# Tuning a nanobody against a DUF3368 domain-containing protein

The target is a DUF3368 domain-containing protein, and the sequence used here may represent just one domain of it. The site combines an extended loop with neighbouring helices, mixing hydrophobic side chains with many lysines and arginines. The binder is a 121-residue nanobody (VHH), numbered sequentially along its chain rather than by an antibody scheme. All structures and binding changes here are computational predictions, and none has been checked by experiment.

Target sequence: MISNTSPLILLSKLGKLAILKDLFNNITISKEVQEEVITPNRADAQTIQEAINQNWIKVKESKTKKDLGLGKGENSVILLAHEKKDTLIIDDAAGVKMARSLGIPILRTTSVFFLALKKNLINKEQTIKLLNKLIEEGYYIAPKHYTRLLDKLREK

Starting nanobody: EVQLVESGGGLVQPGGSLRLSCAASGSISRFGFMAWYRQAPGKGRELVAGIRPKMPPDYADSVKGRFTISRDNAKNTLYLQMNSLRPEDTAVYYCAFSRDYLGDYDDDKYWGQGTLVTVSS

Folding the sequences together gives this model.
């Protein structure tokens, strides 16, 4: 499982970074994503740095250095996910479109909460609260997709 | 493009067994989510069982312990072993493929034409 910058920052701000460890045991990021998450010297950066120090967030470098026309972090993790034949946690529409065109399976930050719900790591009420907090942090979600997420919460 | 072809449906008595197959072709080297859905007459399409890489299979509560989903990577075939069949299992069964790990996006989701399962005493 490979992650872009924004899923890490968002989950850390919500106090839920450890959900990724509980779901996947470890995740991989690029050096470029590591730089993006630690450079601002924010409180969420310290939580992510601790996860790197504990070796459940692993830092790797892609061998391919192709320019995909994306942000530095996104470009690097798309190449890494392609090389490692792994799934990518990514939210940005341009990055998602690029990952899909390369046949890379994707997971969005909102989907992390639904997987956690399915694994009984969180309940339905906690899932709703986390989705609302994510939106409050400026996460954009299309109305059509938000409706689907609400429908999934009504399923048993 | 992804193409899915279901087979193995038929008429079976209550308590019987069937094995459904879904042959997948096209751009299928990796998947996020593969699943069996079913649709009874006059009802909506519902998830029966699904698989994701590196996670245990999901099952609808109504089929847990009776149905088993599996995939043969070498043959690019998804299976549904259905045991202890009941009349309420009567439906058209559909195979689905998505690169989305959760399977939420319709524009990245592919469907077969379906195979009919009839469970009748």
């Amino acid at each position: 499982m490979i992650s872009n910058t924004s899923p890490l920052i968002l989950l850390s701000k919500l106090g839920k970074l450890a959900i990724l460890k509980d779901l996947f045991n470890n995740i991989t990021i690029s050096k470029e994503v590591q730089e993006e998450v630690i450079t601002p010297n924010r409180a969420d950066a310290q939580t992510i740095q601790e996860a790197i120090n504990q070796n459940w967030i692993k830092v790797k470098e892609s061998k391919t250095k192709k320019d995909l026309g994306l942000g530095k972090g996104e470009n690097s993790v798309i190449l890494l996910a392609h090389e490692k034949k792994d799934t990518l946690i990514i939210d940005d529409a341009a990055g998602v479109k690029m990952a899909r065109s390369l046949g890379i399976p994707i997971l969005r930050t909102t989907s992390v909460f639904f997987l956690a719900l399915k694994k009984n790591l969180i309940n339905k009420e906690q899932t709703i609260k986390l989705l609302n907090k994510l939106i409050e942090e400026g996460y954009y979600i299309a109305p059509k997709h938000y409706t689907r997420l609400l429908d999934k919460l009504r399923e048993k | 493009e992804v193409q899915l072809v279901e087979s193995g449906g038929g008429l079976v008595q209550p308590g019987g067994s069937l094995r459904l197959s879904c042959a997948a072709s096209g751009s299928i080297s990796r998947f996020g989510f593969m699943a069996w859905y079913r649709q009874a007459p006059g009802k909506g399409r519902e998830l029966v069982a699904g698989i994701r890489p590196k996670m245990p299979p999901d099952y609808a509560d109504s089929v847990k312990g009776r149905f088993t989903i599996s995939r043969d990577n070498a043959k690019n075939t998804l299976y549904l072993q259905m045991n202890s069949l009941r009349p309420e299992d009567t439906a058209v069964y559909y195979c689905a493929f998505s690169r989305d790990y959760l399977g939420d996006y319709d524009d990245d989701k592919y469907w077969g034409q379906g195979t009919l399962v009839t469970v009748s005493s």

In the starting model, the nanobody's CDR3 does much of the touching. Its R99 and Y101 form backbone hydrogen bonds with target I106, and its L102 lies against target S111, F114 and L115. CDR3 aspartates 100, 104, 106 and 108 pair with basic target residues. CDR1 reaches the target loop through R30, while CDR2 contributes M55 and salt bridges from K54 and D58.

Every swap is in the nanobody, and each trial is compared with the parent sequence, meaning the best design up to that point.

## Trial 1: D106→T

D106→T, in CDR3, is predicted to leave binding about the same. The aspartate forms a salt bridge with target R148, whereas threonine finds no lasting partner. That ion pair seems dispensable, perhaps because exposed charges are nearly as well satisfied by water. The parent sequence keeps D106.

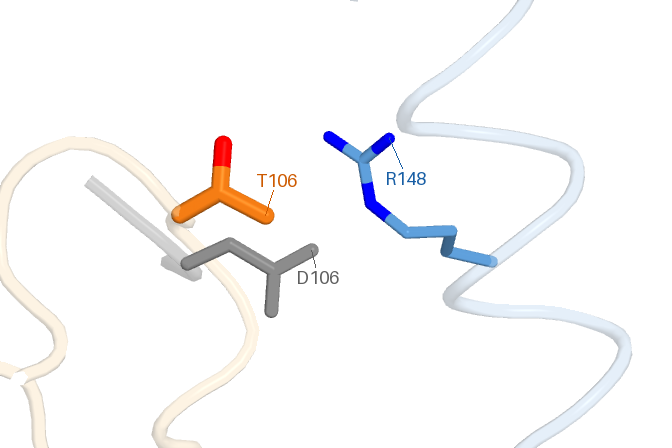
D106→T beside target R148, with the old side chain in gray, the new one in orange and target residues in blue. Throughout, dashed lines are the polar contacts of just the one model drawn; the description keeps to bonds found in a majority of the models.

## Trial 2: P56→L and Y101→D

Together, P56→L in CDR2 and Y101→D in CDR3 are predicted to weaken binding sharply. P56 only grazes target K119, but Y101 nestles among target M1, T87, L107 and L115. The variant has no reliable modelled pose. Putting a small charged group into that largely hydrophobic spot is a plausible cause, though losing proline's backbone constraint could also matter. Neither swap is kept.

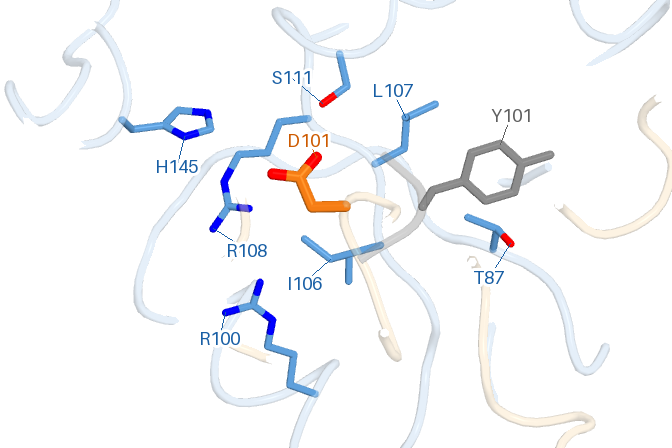
Y101→D, overlaid on the parent's pose, near target T87, I106, L107 and R108.

## Trial 3: D100→Q

A large loss of binding is predicted for D100→Q. This CDR3 aspartate pairs with target R108 and sits between the residues that hydrogen-bond to the target backbone. With the longer, neutral glutamine, the nanobody cannot be placed with confidence. Unlike the salt bridge in trial 1, this one may help hold the loop in register. D100 stays.

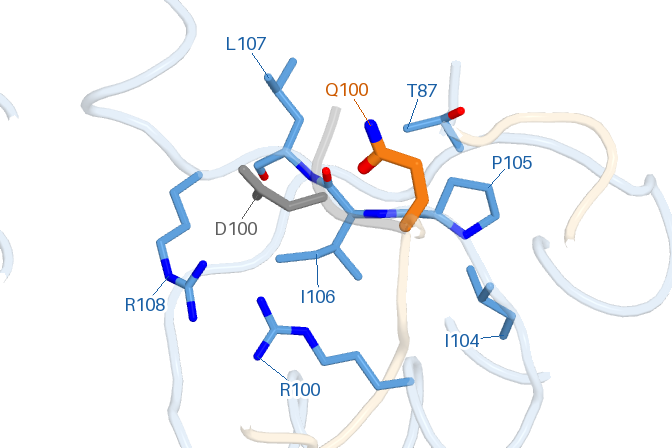
D100→Q, overlaid on the parent's pose, near target R100, I106 and R108.

## Trial 4: R30→K

R30→K, in CDR1, is predicted to weaken binding greatly. The arginine hydrogen-bonds to the backbone of target A81 and G103 and rests against K85, I104 and P105. The lysine variant yields no dependable pose. Since the charge is preserved, the likely difference is arginine's reach and its flat guanidinium group, which can both pack and donate hydrogen bonds. The swap is dropped.

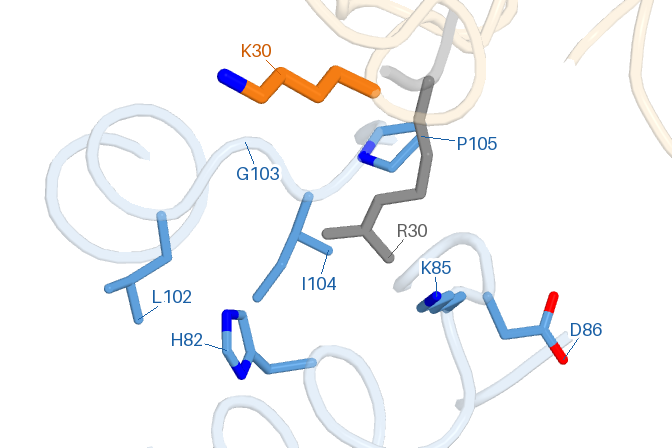
R30→K near target K85, G103, I104 and P105.

## Trial 5: R30→D and G32→F

The CDR1 pair R30→D and G32→F is predicted to weaken binding. Aspartate is too short to copy R30's contacts and cannot donate its hydrogen bonds. Phenylalanine adds a big ring where glycine just brushes target P105. Either could explain the uncertain pose, and the contacts do not reveal why the loss is milder than with lysine alone. The parent sequence stands.

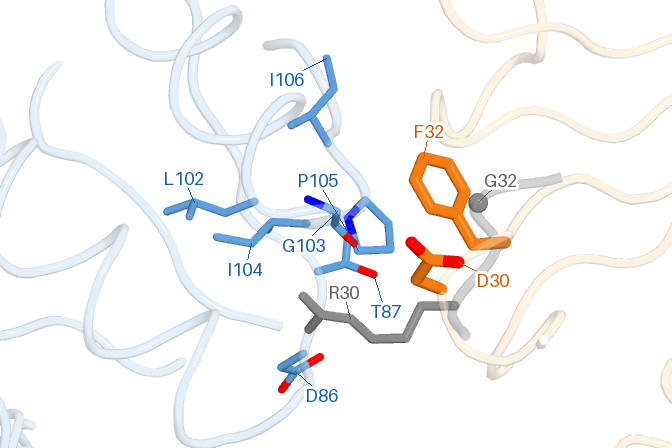
R30→D and G32→F, overlaid on the parent's pose, near target D86, I104 and P105.

## Trial 6: G32→E and Y105→K

Binding is predicted to weaken substantially with G32→E in CDR1 and Y105→K in CDR3. In the parent, Y105 both packs against and hydrogen-bonds to target R108 and H145. The variant has no trustworthy pose. Lysine gives up the ring and brings positive charge to an already basic surface, while glutamate may crowd target P105. The effects cannot be separated, and both swaps are discarded.

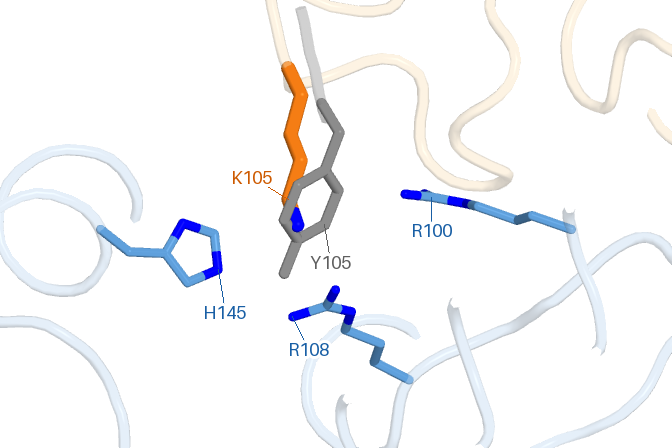
Y105→K near target R100, R108 and H145.

## Trial 7: G32→A and R99→K

G32→A with R99→K leaves predicted binding essentially unchanged. Alanine's methyl group settles against target P105. The lysine leans on target R100 instead of G103 and retains the backbone hydrogen bond to I106, which needs no particular side chain.

The pose also shifts. Nanobody Y105 picks up target F114 and K152, while R30 loses its hydrogen bonds to the target's A81 and G103. Gains and losses may simply cancel, and the parent sequence is retained.

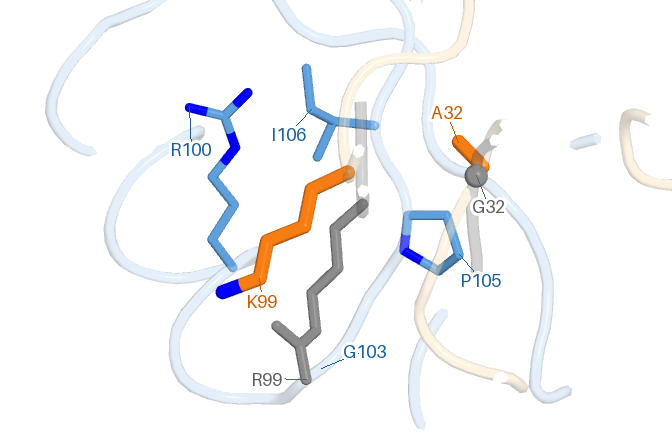
R99→K and G32→A with target R100, G103, P105 and I106.

## Trial 8: G32→V and D106→E

Combining G32→V with D106→E is predicted to weaken binding. No convincing pose emerges. Glutamate preserves the charge that pairs with target R148, and position 106 has already tolerated threonine, so suspicion falls on valine. Its branched side chain may be too wide beside target P105, although it is not tested alone. Neither swap goes forward.

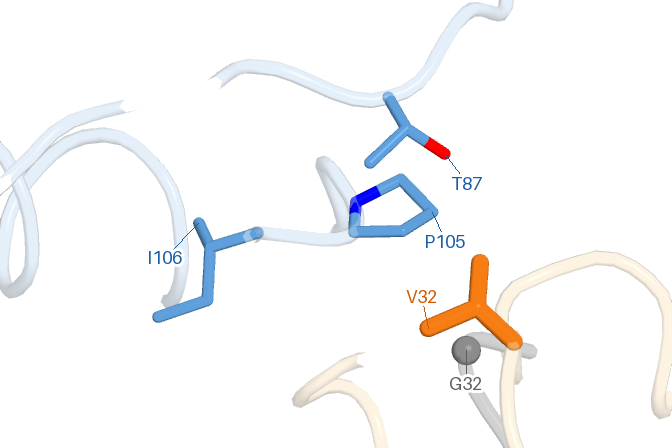
G32→V near target T87, P105 and I106.

## Trial 9: M55→F

M55→F, in CDR2, is predicted to strengthen binding. Methionine lies against target L115 and K119. Phenylalanine keeps those contacts and also reaches target L23 and F24. A rigid, broad ring probably covers this hydrophobic patch better than a flexible chain does. F55 becomes part of the parent sequence.

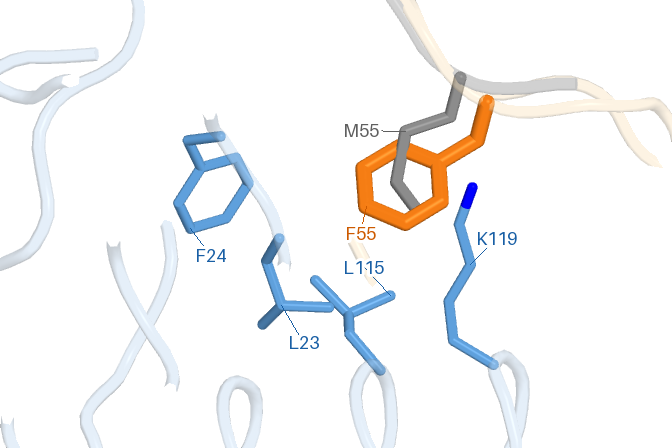
M55→F with target L23, F24, L115 and K119.

## Trial 10: D104→Y and D108→R

A large gain in binding is predicted for the CDR3 swaps D104→Y and D108→R. D104 has a salt bridge to target K152 and a backbone hydrogen bond to R148. Tyrosine instead packs against target F114, L149 and K152 and hydrogen-bonds to K118. At position 108, the salt bridge to target R100 disappears, and the new arginine hardly makes contact.

Elsewhere, nanobody F55 trades target L23 for K118, and P56 settles onto target K119. The tyrosine looks like the source of the gain, since it covers nonpolar surface while still offering a polar tip, but the swaps arrive together. Both enter the parent sequence.

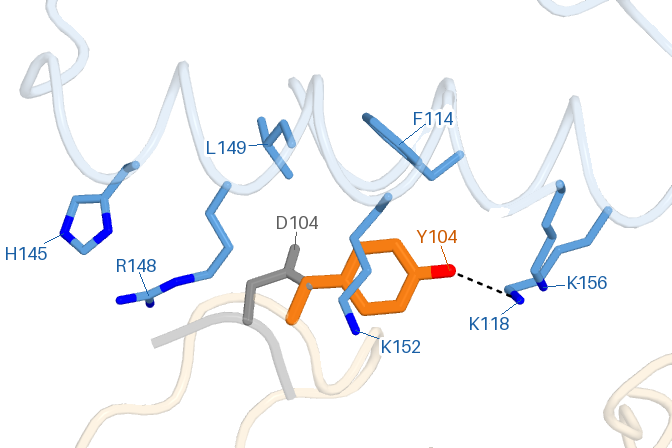
D104→Y with target F114, K118, L149 and K152.

## Trial 11: F55→W

F55→W is predicted to weaken binding. Tryptophan still touches target L115 and K119 and reaches L23, but it gives up K118. Neighbouring P56 loses its contact with target K119, and nanobody R108 ends up near the like-charged target R100. The larger ring may nudge the binder out of position, suggesting that this patch rewards fit more than bulk. F55 is kept.

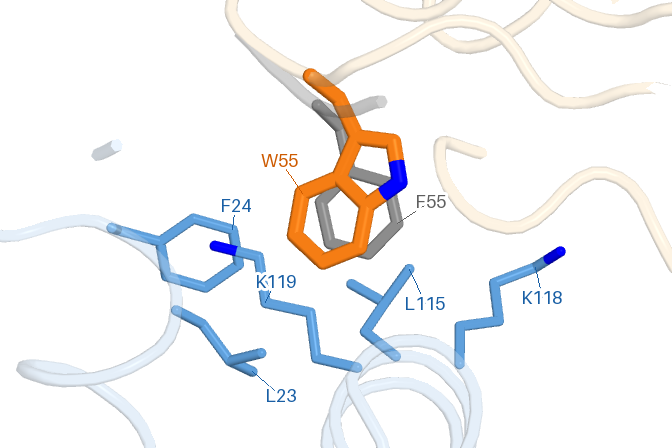
F55→W with target L23, F24, L115, K118 and K119.

## Trial 12: F55→M and Y104→D

F55→M and Y104→D together are predicted to weaken binding severely. Both rings go, the one on target L115 and the one on F114, and the pose becomes unreliable. This variant is just the starting nanobody with D108→R, so that arginine does not appear able to support the interface without them. The parent sequence keeps both aromatics.

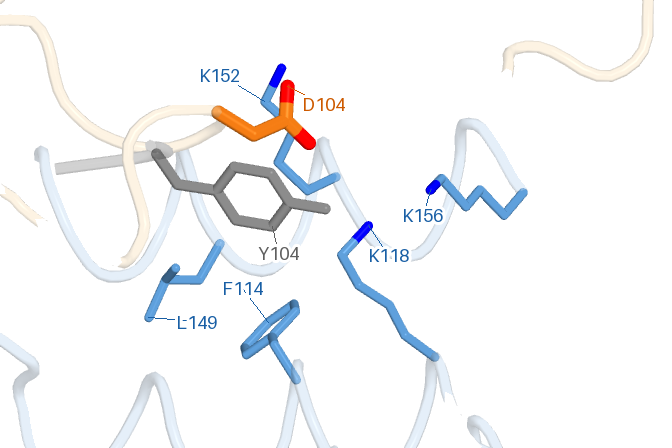
Y104→D, overlaid on the parent's pose, near target F114, K118, L149 and K152.

## Trial 13: Y101→L and Y105→T

With Y101→L and Y105→T, predicted binding falls steeply. Y101 fills the spot by target L107 and L115, and Y105 now packs against target R108, I141, H145 and L149 while hydrogen-bonding to T110. The variant has no credible pose. Leucine stays hydrophobic and threonine keeps a hydroxyl, but neither has a ring's reach or flat face. Which loss matters more is unresolved, and neither swap is adopted.

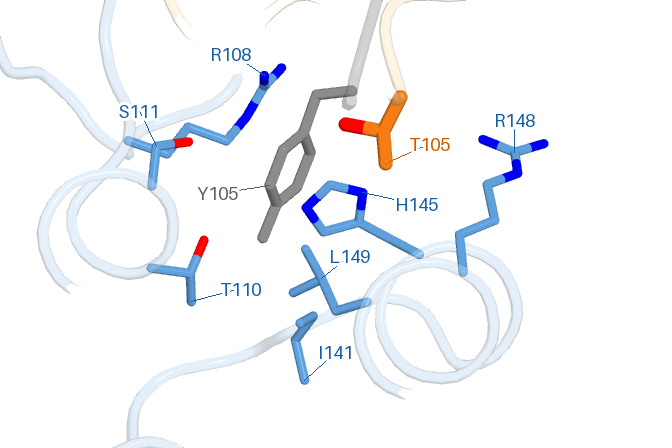
Y105→T near target R108, T110, I141, H145 and L149.

## Trial 14: R99→K and D100→Y

The adjacent swaps R99→K and D100→Y are predicted to weaken binding markedly. In the parent, R99 contacts target G103 and I106, and D100 pairs with target R108. The variant cannot be positioned reliably. Lysine at 99 is tolerated in trial 7, albeit in another background, whereas replacing D100 is costly in trial 3. The missing carboxylate is therefore the likelier cause. The parent sequence is unchanged.

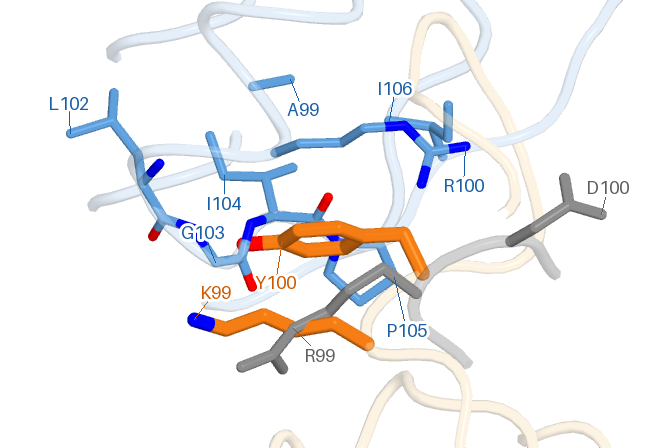
R99→K and D100→Y, overlaid on the parent's pose, near target R100, G103 and I106.

## Trial 15: Y105→F and R108→D

Y105→F with R108→D is predicted to strengthen binding considerably. Phenylalanine gives up the hydrogen bond to target T110 and lies along target H145, R148 and L149. The restored aspartate forms salt bridges with target R100 and R108, where arginine made only glancing contact. Nanobody D107 also gains a hydrogen bond to target H145.

An acid suits this basic patch, and the ring at 105 seems to manage without its hydroxyl, but neither swap can claim the gain alone. Both join the parent sequence.

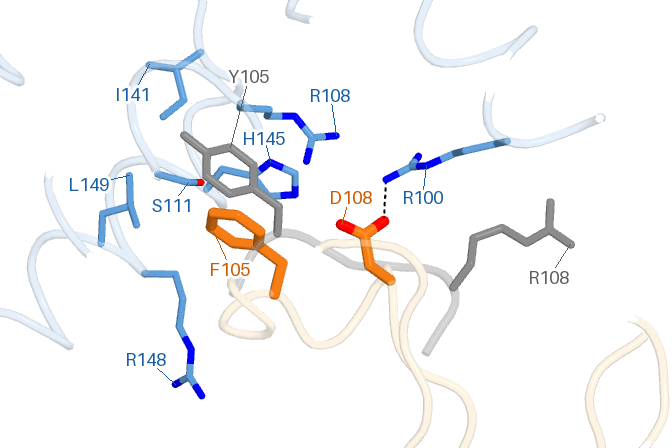
Y105→F and R108→D with target R100, R108, H145, R148 and L149.

## Trial 16: P56→I

P56→I is predicted to weaken binding a great deal. Proline rests on target K119, while isoleucine makes no persistent contact. The effects spread: nanobody Y104 loses target F114 and its hydrogen bond to K118, and R30 loses its bond to target A81. New salt bridges from nanobody D106 and D107 do not compensate. Proline may hold CDR2 in a shape that seats the rest of the interface, and it stays.

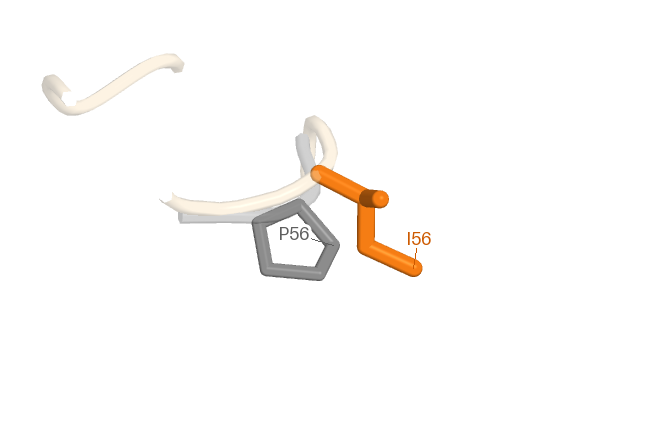
P56→I, with the old binder overlaid on the new pose and no target residue close enough to draw.

## Trial 17: R52→S and Y104→D

Predicted binding weakens heavily with R52→S in CDR2 and Y104→D in CDR3. R52 packs on target L115 despite sitting near the like-charged K118, and serine makes no stable contact. Aspartate at 104 touches only target K152, abandoning F114 and K118. Nanobody D58 also loses its salt bridge to target K118. Lost packing probably outweighs any relief of repulsion, though the swaps' shares are unknown. Both are left out.

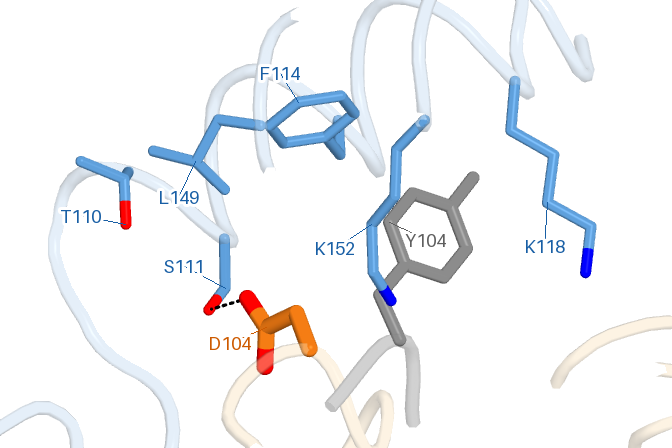
Y104→D near target F114, K118, L149 and K152.

## The final design

The best design overall comes from trial 15 and differs from the start by M55→F, D104→Y and Y105→F. Its modelled interface is confident, and it is predicted to bind much more strongly than the starting nanobody.

Final sequence: EVQLVESGGGLVQPGGSLRLSCAASGSISRFGFMAWYRQAPGKGRELVAGIRPKFPPDYADSVKGRFTISRDNAKNTLYLQMNSLRPEDTAVYYCAFSRDYLGYFDDDKYWGQGTLVTVSS

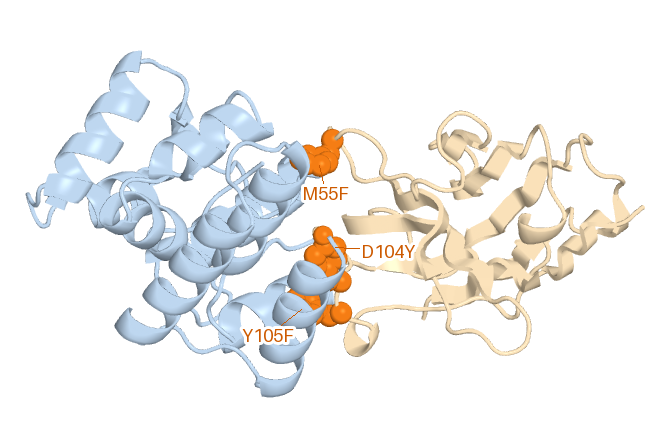
The final complex, with the target in pale blue, the nanobody in pale orange and side chains that differ from the start as orange spheres.

## What this target wants from a binder

The predictions favor aromatic packing on the target's hydrophobic surface, with acids placed beside its arginines. In CDR3, that means Y101 against target L107 and L115, Y104 against F114 and K118, and F105 along H145, R148 and L149. Nanobody L102, never varied, packs in the same region. D100 pairs with target R108, next to the backbone bonds to target I106, and D108 reaches both target R100 and R108.

In CDR2, the predictions favor phenylalanine at 55 over methionine or tryptophan, followed by proline at 56. In CDR1, they favor arginine at 30, which lysine does not replace, and a small residue at 32. Positions 99 and 106 appear more forgiving.

The changes to avoid are replacing D100 or P56, exchanging the CDR3 rings for small or charged side chains, and probably adding bulk at 32. A basic site does not call for acid everywhere: at 104, the designs with the strongest predicted binding carry a tyrosine in place of a salt-bridging aspartate.